Designing a minibinder against a Jiangella PemK/MazF family toxin

The target is a PemK/MazF family toxin from a type II toxin-antitoxin system of Jiangella, and the sequence used may be one domain of the protein. The site combines a phenylalanine-rich loop with a helix near the C-terminus and the short tail that follows it.

Target sequence: MNPGELWSLEDGNTRLVLSHPTYNASKANLVVTCPVVREPRSFQPFAVPISNGHVLADRLMTHPRHWLIEQRGELTDAELAAVHEHLSFLLDL

Starting binder, 66 residues: SRRERLERKLERLARMYRLYAAAMAEMIAAFERSPSEQLRRDIEGLKEFLQMKRIQIQELIEELAS

Backbone model:
Amino acid sequence: MNPGELWSLEDGNTRLVLSHPTYNASKANLVVTCPVVREPRSFQPFAVPISNGHVLADRLMTHPRHWLIEQRGELTDAELAAVHEHLSFLLDL
Amino acid sequence: SRRERLERKLERLARMYRLYAAAMAEMIAAFERSPSEQLRRDIEGLKEFLQMKRIQIQELIEELAS
């Protein structure tokens, strides 16, 4: 499980994996993700467009890794870089 | 080098600042067409956030000039 991967939850919702592979593989059973939605409900500067929707970059969540059921794809390098730029700006990195 | 690292950070901050400022202008235009309390709060929060980023950018400019 690697950053940039798109995974589904049991309810069908999609998450973008952001955490480092070592963290994801740890015994903690944790991962850091952002939601992916097709259309944001309102104008949001942190909704980063990707090929099949938008990453809500400000909606970070740390949750159990096992909530992620199935890999559905991954972002391109350019798409992930855009998400990282928004996160860096938001988090002052 | 440290200078090159700071210059790259300044470039990224300035670029993202401009992107978010343009987004705020669109939010303000949308508010003028259809006012809402939620949009008003979002605009005010983004203004405060961008003000802090402006200060950060100025501090980097001064550090690079020193």

At the outset, the binder's two helices lie against the target's loop (Phe43, Pro45, Phe46), helix (Glu85, His86, Phe89, Leu90) and tail (Asp92). Nothing here is measured: all structures and effects on binding are computed predictions. Each variant makes one change to the reference, meaning the best binder so far, and replaces it only by improving on it.

1. Would changing Leu19 to Ser disrupt binding to the target? No, predicted binding looks undisturbed. Leu19, on the binder's first helix, only grazes target His86, and serine makes no lasting contact, so there seems to be little to lose. The starting design remains the reference.

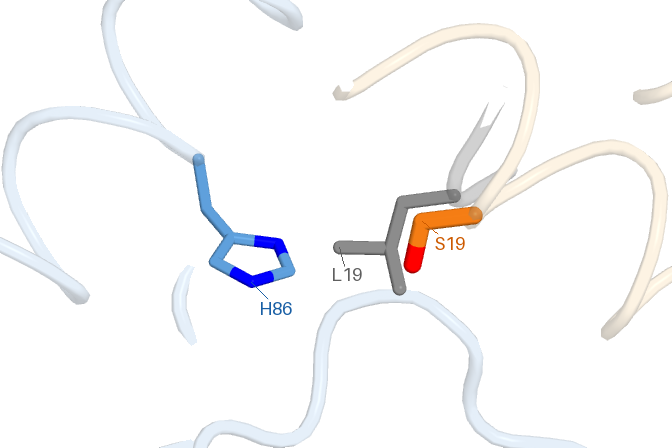
Leu19 to Ser beside target His86, with the old side chain in gray, the new one in orange and the target in blue. These views use one predicted model apiece and draw its polar contacts as dashes; a bond that most other predictions lack is treated as absent in the text.

2. What is the effect of Lys53 to Leu on affinity for the target? Predicted affinity decreases. From the second helix, Lys53 rests against target Phe89, hydrogen bonds to its backbone and forms a salt bridge with target Asp92. Leucine can make neither polar interaction, which probably explains why the variant has no reliable placement on the target. Lys53 stays.

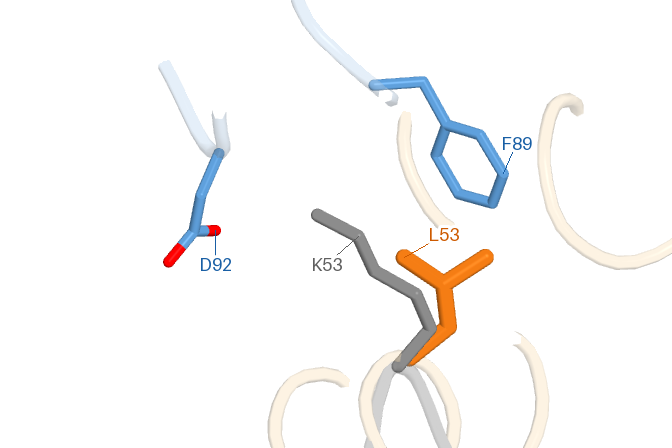
Lys53 to Leu near target Phe89 and Asp92, with the variant overlaid on the reference pose.

3. In terms of binding, is Met16 to Tyr an improvement or a regression over the reference? A predicted regression. Met16, on the first helix, nestles against target Glu85, His86 and Phe89, whereas with tyrosine the binding mode becomes uncertain. A rigid ring may not fit a space that suits flexible methionine, and the change is dropped.

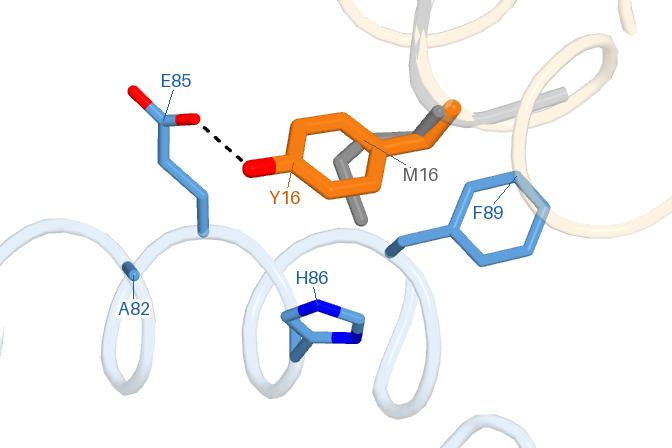
Met16 to Tyr among target Ala82, Glu85, His86 and Phe89.

4. Would Leu50 to Arg disrupt binding? Yes, the modelled binding suffers. Leu50, on the second helix, makes a nonpolar contact with target Phe89, and the arginine variant cannot be placed with confidence. The likely cost is burying a long, charged side chain in a hydrophobic patch. Leu50 is retained.

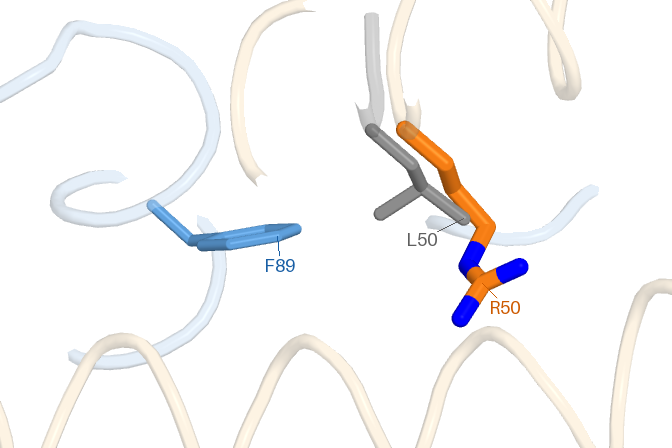
Leu50 to Arg next to target Phe89.

5. How does Ala21 to Ser affect affinity? There is no discernible effect on computed affinity. Neither residue at this first-helix position keeps in contact with the target, so the added hydroxyl presumably has nothing there to help or hinder. The reference is unchanged.

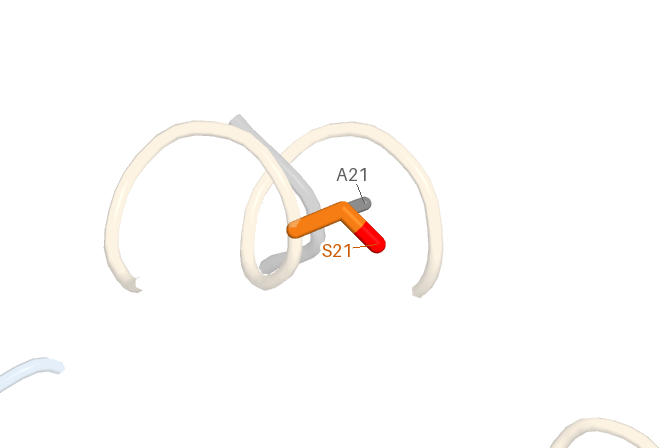
Ala21 to Ser, with no target residue near enough to be drawn.

6. Is Asp42 to Ala an improvement or a regression for binding? A predicted improvement. Binder Asp42, on the second helix, has no stable contact with the target, while alanine sits against target Phe43. Binder Leu39 also gains contact with target Ser42, although binder Phe49 loses target Leu90. A methyl group is plausibly a better neighbor for an aromatic ring than a carboxylate, which prefers water. This variant becomes the reference.

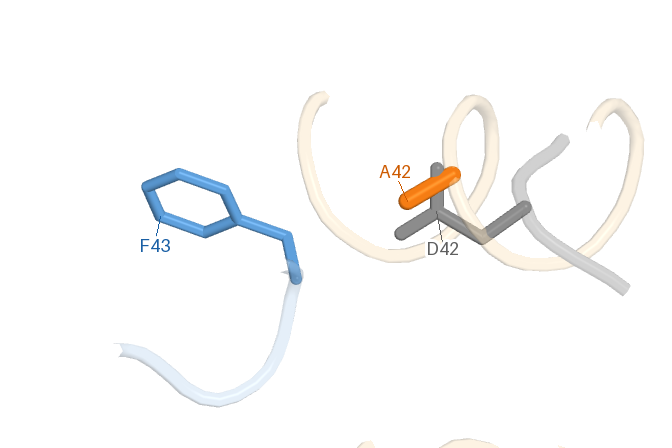
Asp42 to Ala beside target Phe43.

7. Would Met27 to Leu disrupt binding? Yes, binding is expected to weaken. In the reference, Met27 of the first helix touches target Phe43 and Pro45, but leucine keeps only Phe43. Binder Leu39 and Ala42 also lose their respective contacts with target Ser42 and Phe43. The longer, unbranched methionine appears to seat the loop better, and it stays.

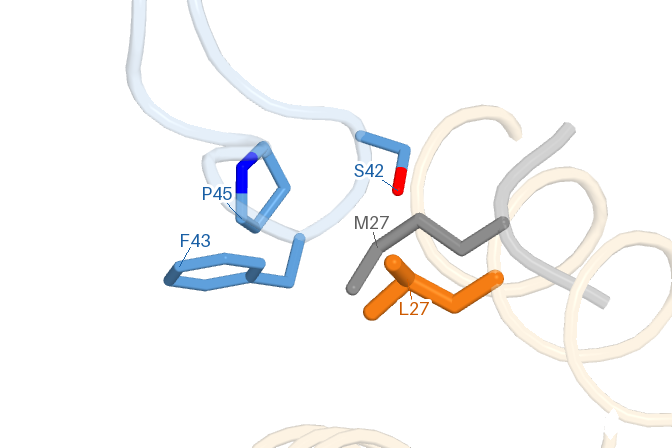
Met27 to Leu with target Ser42, Phe43 and Pro45.

8. What does Lys53 to Met do to affinity? Predicted affinity falls sharply. Methionine still touches target Phe89 but loses the backbone hydrogen bond and the salt bridge to target Asp92. The binder shifts: its Lys9 now pairs with Asp92, and its Arg12 meets target Ser88 and Phe89. Meanwhile, binder Tyr20 loses its contact with target Phe46 and its hydrogen bond to target His86, and binder Met27 leaves target Phe43. Lysine's charged tip thus seems to hold the binder in register, and the change is discarded.

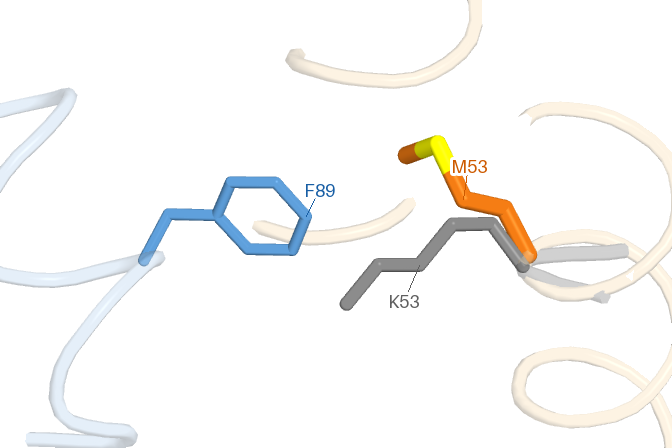
Lys53 to Met beside target Phe89, with the old binder overlaid on the new pose.

9. For binding, is Arg12 to Ser a step forward or back from the reference? A step forward, as modelled. Arg12, on the first helix, only brushes target Glu85, whereas serine hydrogen bonds to it. Binder Tyr20 also picks up contact with target Pro45. A short, well-placed donor may serve better than an opposite charge that hardly engages. Ser12 joins Ala42 in the reference.

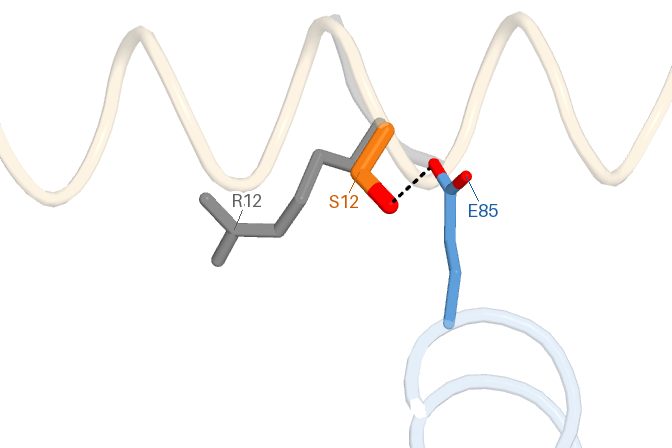
Arg12 to Ser next to target Glu85.

10. Would Ala42 to Asp disrupt binding? Yes, predicted binding weakens. Restoring aspartate removes this position's contact with target Phe43. Binder Gln38 also loses Phe43 and binder Leu39 loses target Ser42, though binder Ala23 gains target Pro45. The reversal supports the idea that a carboxylate is unwelcome beside this loop, and Ala42 is kept.

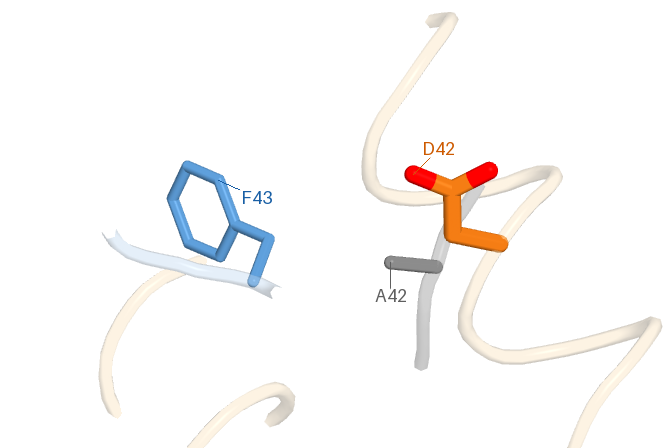
Ala42 to Asp beside target Phe43.

11. What is the effect of Met16 to Lys on affinity? Computed affinity decreases greatly. Methionine's fit against target Glu85, His86 and Phe89 gives way to an ill-defined complex. Although lysine could in principle pair with the glutamate, its charge would probably be partly buried. Together with the tyrosine result, this suggests a need for both flexibility and nonpolar character, and Met16 stays.

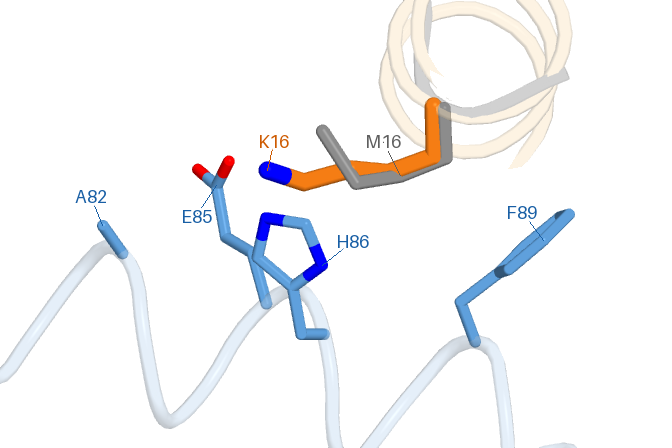
Met16 to Lys among target Ala82, Glu85, His86 and Phe89.

12. In terms of binding, is Leu39 to Tyr an improvement or a regression? A regression, by the prediction. Leu39, on the second helix, touches target Ser42 and Phe43, and tyrosine keeps both while adding a hydrogen bond to that serine. However, binder Tyr20, Ala42 and Phe49 lose contact with target Pro45, Phe43 and Phe46, respectively. The larger ring may gain its bond at the expense of the fit along the loop. The reference keeps leucine.

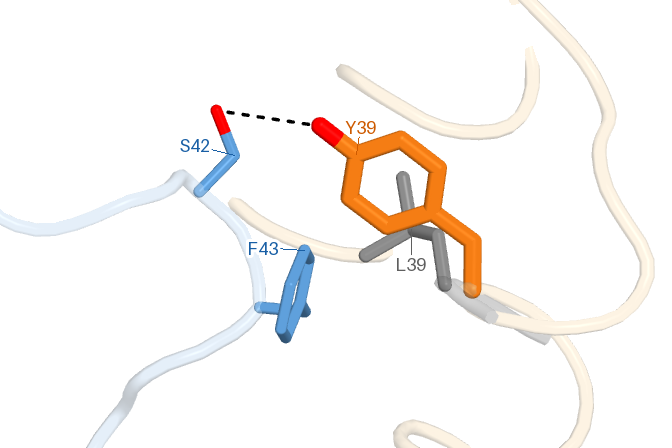
Leu39 to Tyr with target Ser42 and Phe43.

13. Would Lys53 to Trp disrupt binding? Yes, predicted binding is severely disrupted, and no dependable arrangement emerges. Tryptophan offers an aromatic surface to target Phe89, but it cannot replace lysine's salt bridge with target Asp92, and its bulk may add to the harm. The variant is set aside.

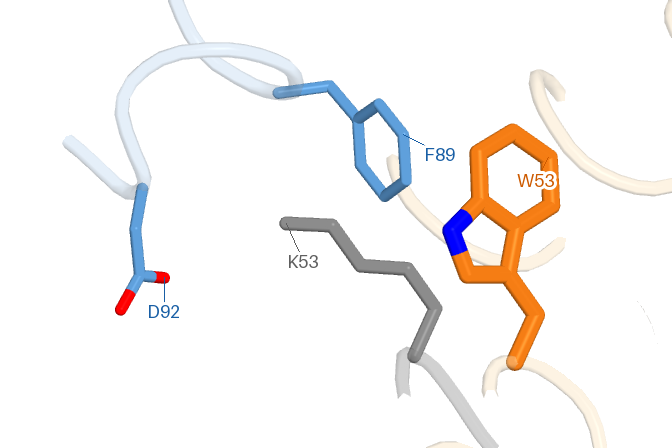
Lys53 to Trp near target Phe89 and Asp92.

14. How does Tyr20 to Phe affect affinity? Predicted affinity is about the same. At this first-helix position, either ring lies against target Pro45, Phe46, His86 and Phe89. The hydrogen bond to His86 disappears, as do the contacts of binder Met27 with target Pro45 and binder Leu39 with target Ser42. The ring therefore seems to matter more than its hydroxyl. With no gain, the reference keeps Tyr20.

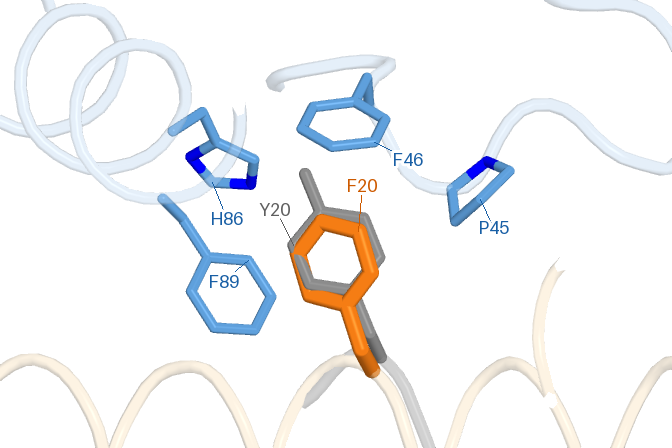
Tyr20 to Phe among target Pro45, Phe46, His86 and Phe89.

15. Is Lys53 to Ala an improvement or a regression for binding? A large predicted regression, with the binder's position left in doubt. Alanine lacks the amino group that bonds to target Asp92 and the backbone of target Phe89, along with most of the chain that rests on Phe89. Losing both features probably accounts for the result, and lysine remains.

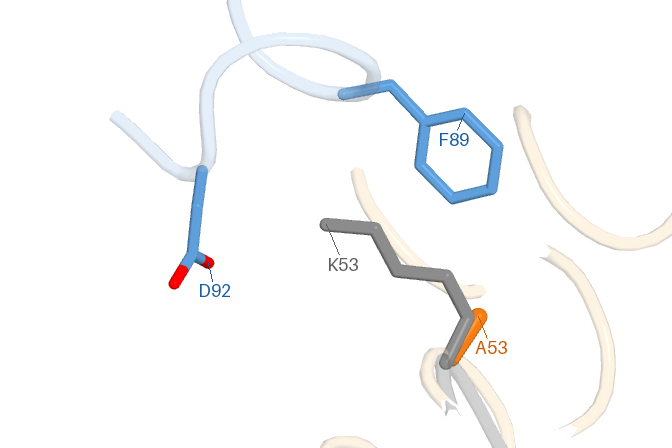
Lys53 to Ala near target Phe89 and Asp92, with the variant overlaid on the reference pose.

16. Would Lys9 to Met disrupt binding? Yes, modelled binding is much weaker. In the reference, Lys9 of the first helix donates a hydrogen bond to the backbone of target Leu93, the last residue of the chain. Methionine's side chain cannot do this, and the variant finds no convincing placement. The lysine may tether the target's acidic tail, and it is retained.

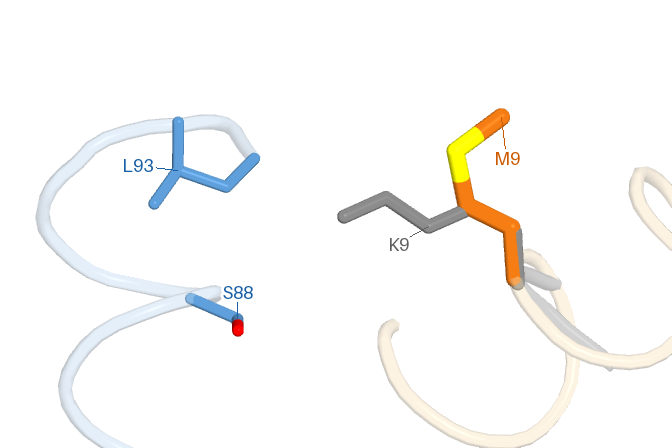
Lys9 to Met near target Ser88 and Leu93, with the variant overlaid on the reference pose.

17. What does Phe49 to Asp do to affinity? Expected affinity drops steeply. Binder Phe49, on the second helix, lies against target Phe46 and Phe89, linking the loop and helix of the site. With aspartate, the complex is no longer reliably defined, probably because a small charged group replaces a ring within an aromatic cluster. Phe49 stays.

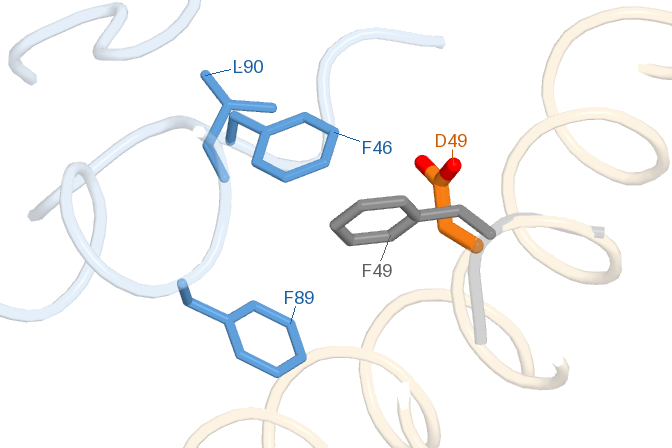
Phe49 to Asp near target Phe46, Phe89 and Leu90, with the variant overlaid on the reference pose.

18. For binding, is Lys53 to Ile a step forward or back? A long step back in the prediction, leaving the binding mode unresolved. Isoleucine cannot reproduce lysine's bonds to target Asp92 and the backbone of target Phe89. As with the other replacements here, nonpolar surface appears to be no substitute for the amino group. The reference stands.

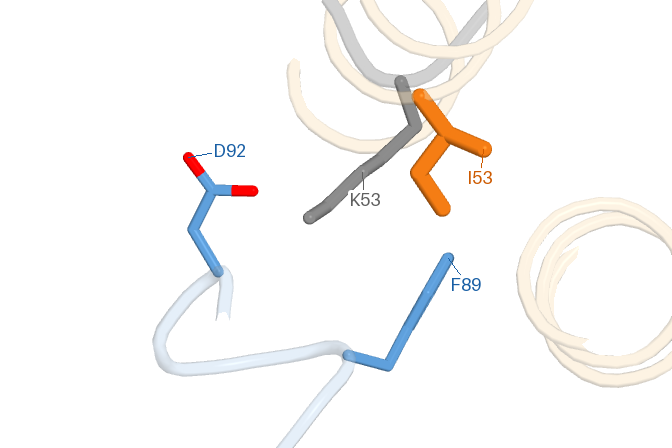
Lys53 to Ile near target Phe89 and Asp92, with the variant overlaid on the reference pose.

19. Would Ala23 to Arg disrupt binding? No, it greatly enhances predicted binding. Ala23, on the first helix, has no persistent target contact in the reference, while arginine hydrogen bonds to the backbone of target Pro45 and Ala47. Its length and guanidinium group suit carbonyl oxygens beyond alanine's reach. These bonds apparently outweigh the lost contacts of binder Tyr20 with target Pro45 and binder Met27 with target Phe43. The change is carried forward.

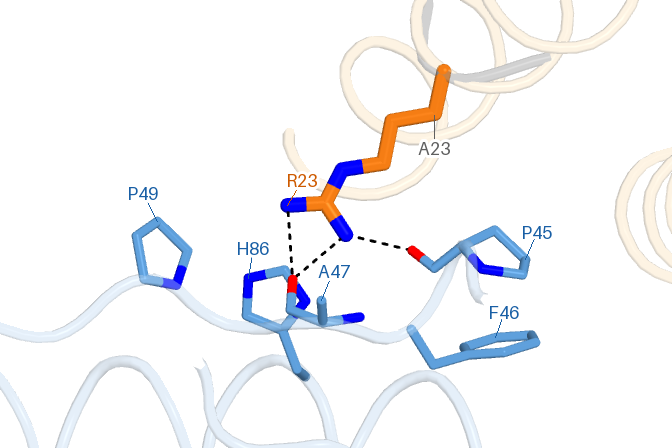
Ala23 to Arg with target Pro45, Phe46, Ala47, Pro49 and His86.

The best design overall combines Arg12 to Ser, Ala23 to Arg and Asp42 to Ala. It is predicted to bind far better than the starting design, and its interface is modelled with confidence.

Final binder: SRRERLERKLESLARMYRLYAARMAEMIAAFERSPSEQLRRAIEGLKEFLQMKRIQIQELIEELAS

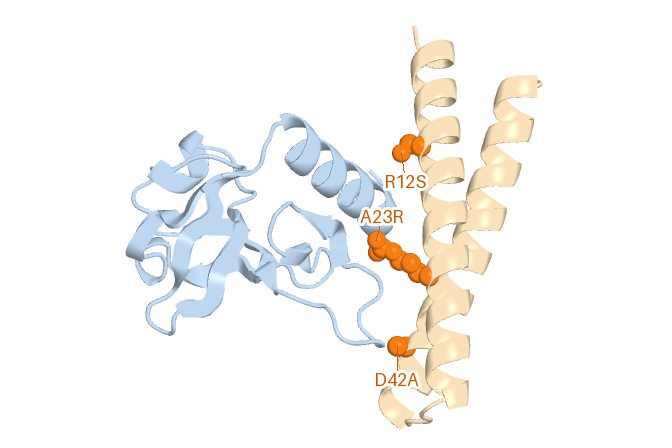
The whole final complex, with the target in pale blue, the binder in pale orange and the changed side chains Ser12, Arg23 and Ala42 as orange spheres.

At the center of this site, the predictions favor a nonpolar surface around target Phe89, supplied by binder Leu13, Met16, Tyr20, Phe49 and Leu50. Binder position 16 does best with flexible methionine, while position 20 accepts either tyrosine or phenylalanine. Toward the target's tail, they favor lysines at binder positions 53 and 9, the former bonding to target Asp92 and the Phe89 backbone, the latter to the backbone of target Leu93. Beside target Glu85, a short hydrogen bond donor suits binder position 12. Binder Arg15 and Gln56 add polar contacts with target Glu85 and Asp92, though their contributions, like that of Leu13, are untested.

Along the target's loop, the predictions favor arginine at binder position 23 to reach the backbone, with methionine at 27, leucine at 39 and a small nonpolar residue at 42. They argue against putting charge into the hydrophobic contacts at binder positions 16, 42, 49 and 50, placing a bulky ring at 16 or 39, and trading the lysine at 9 or 53 for a nonpolar side chain.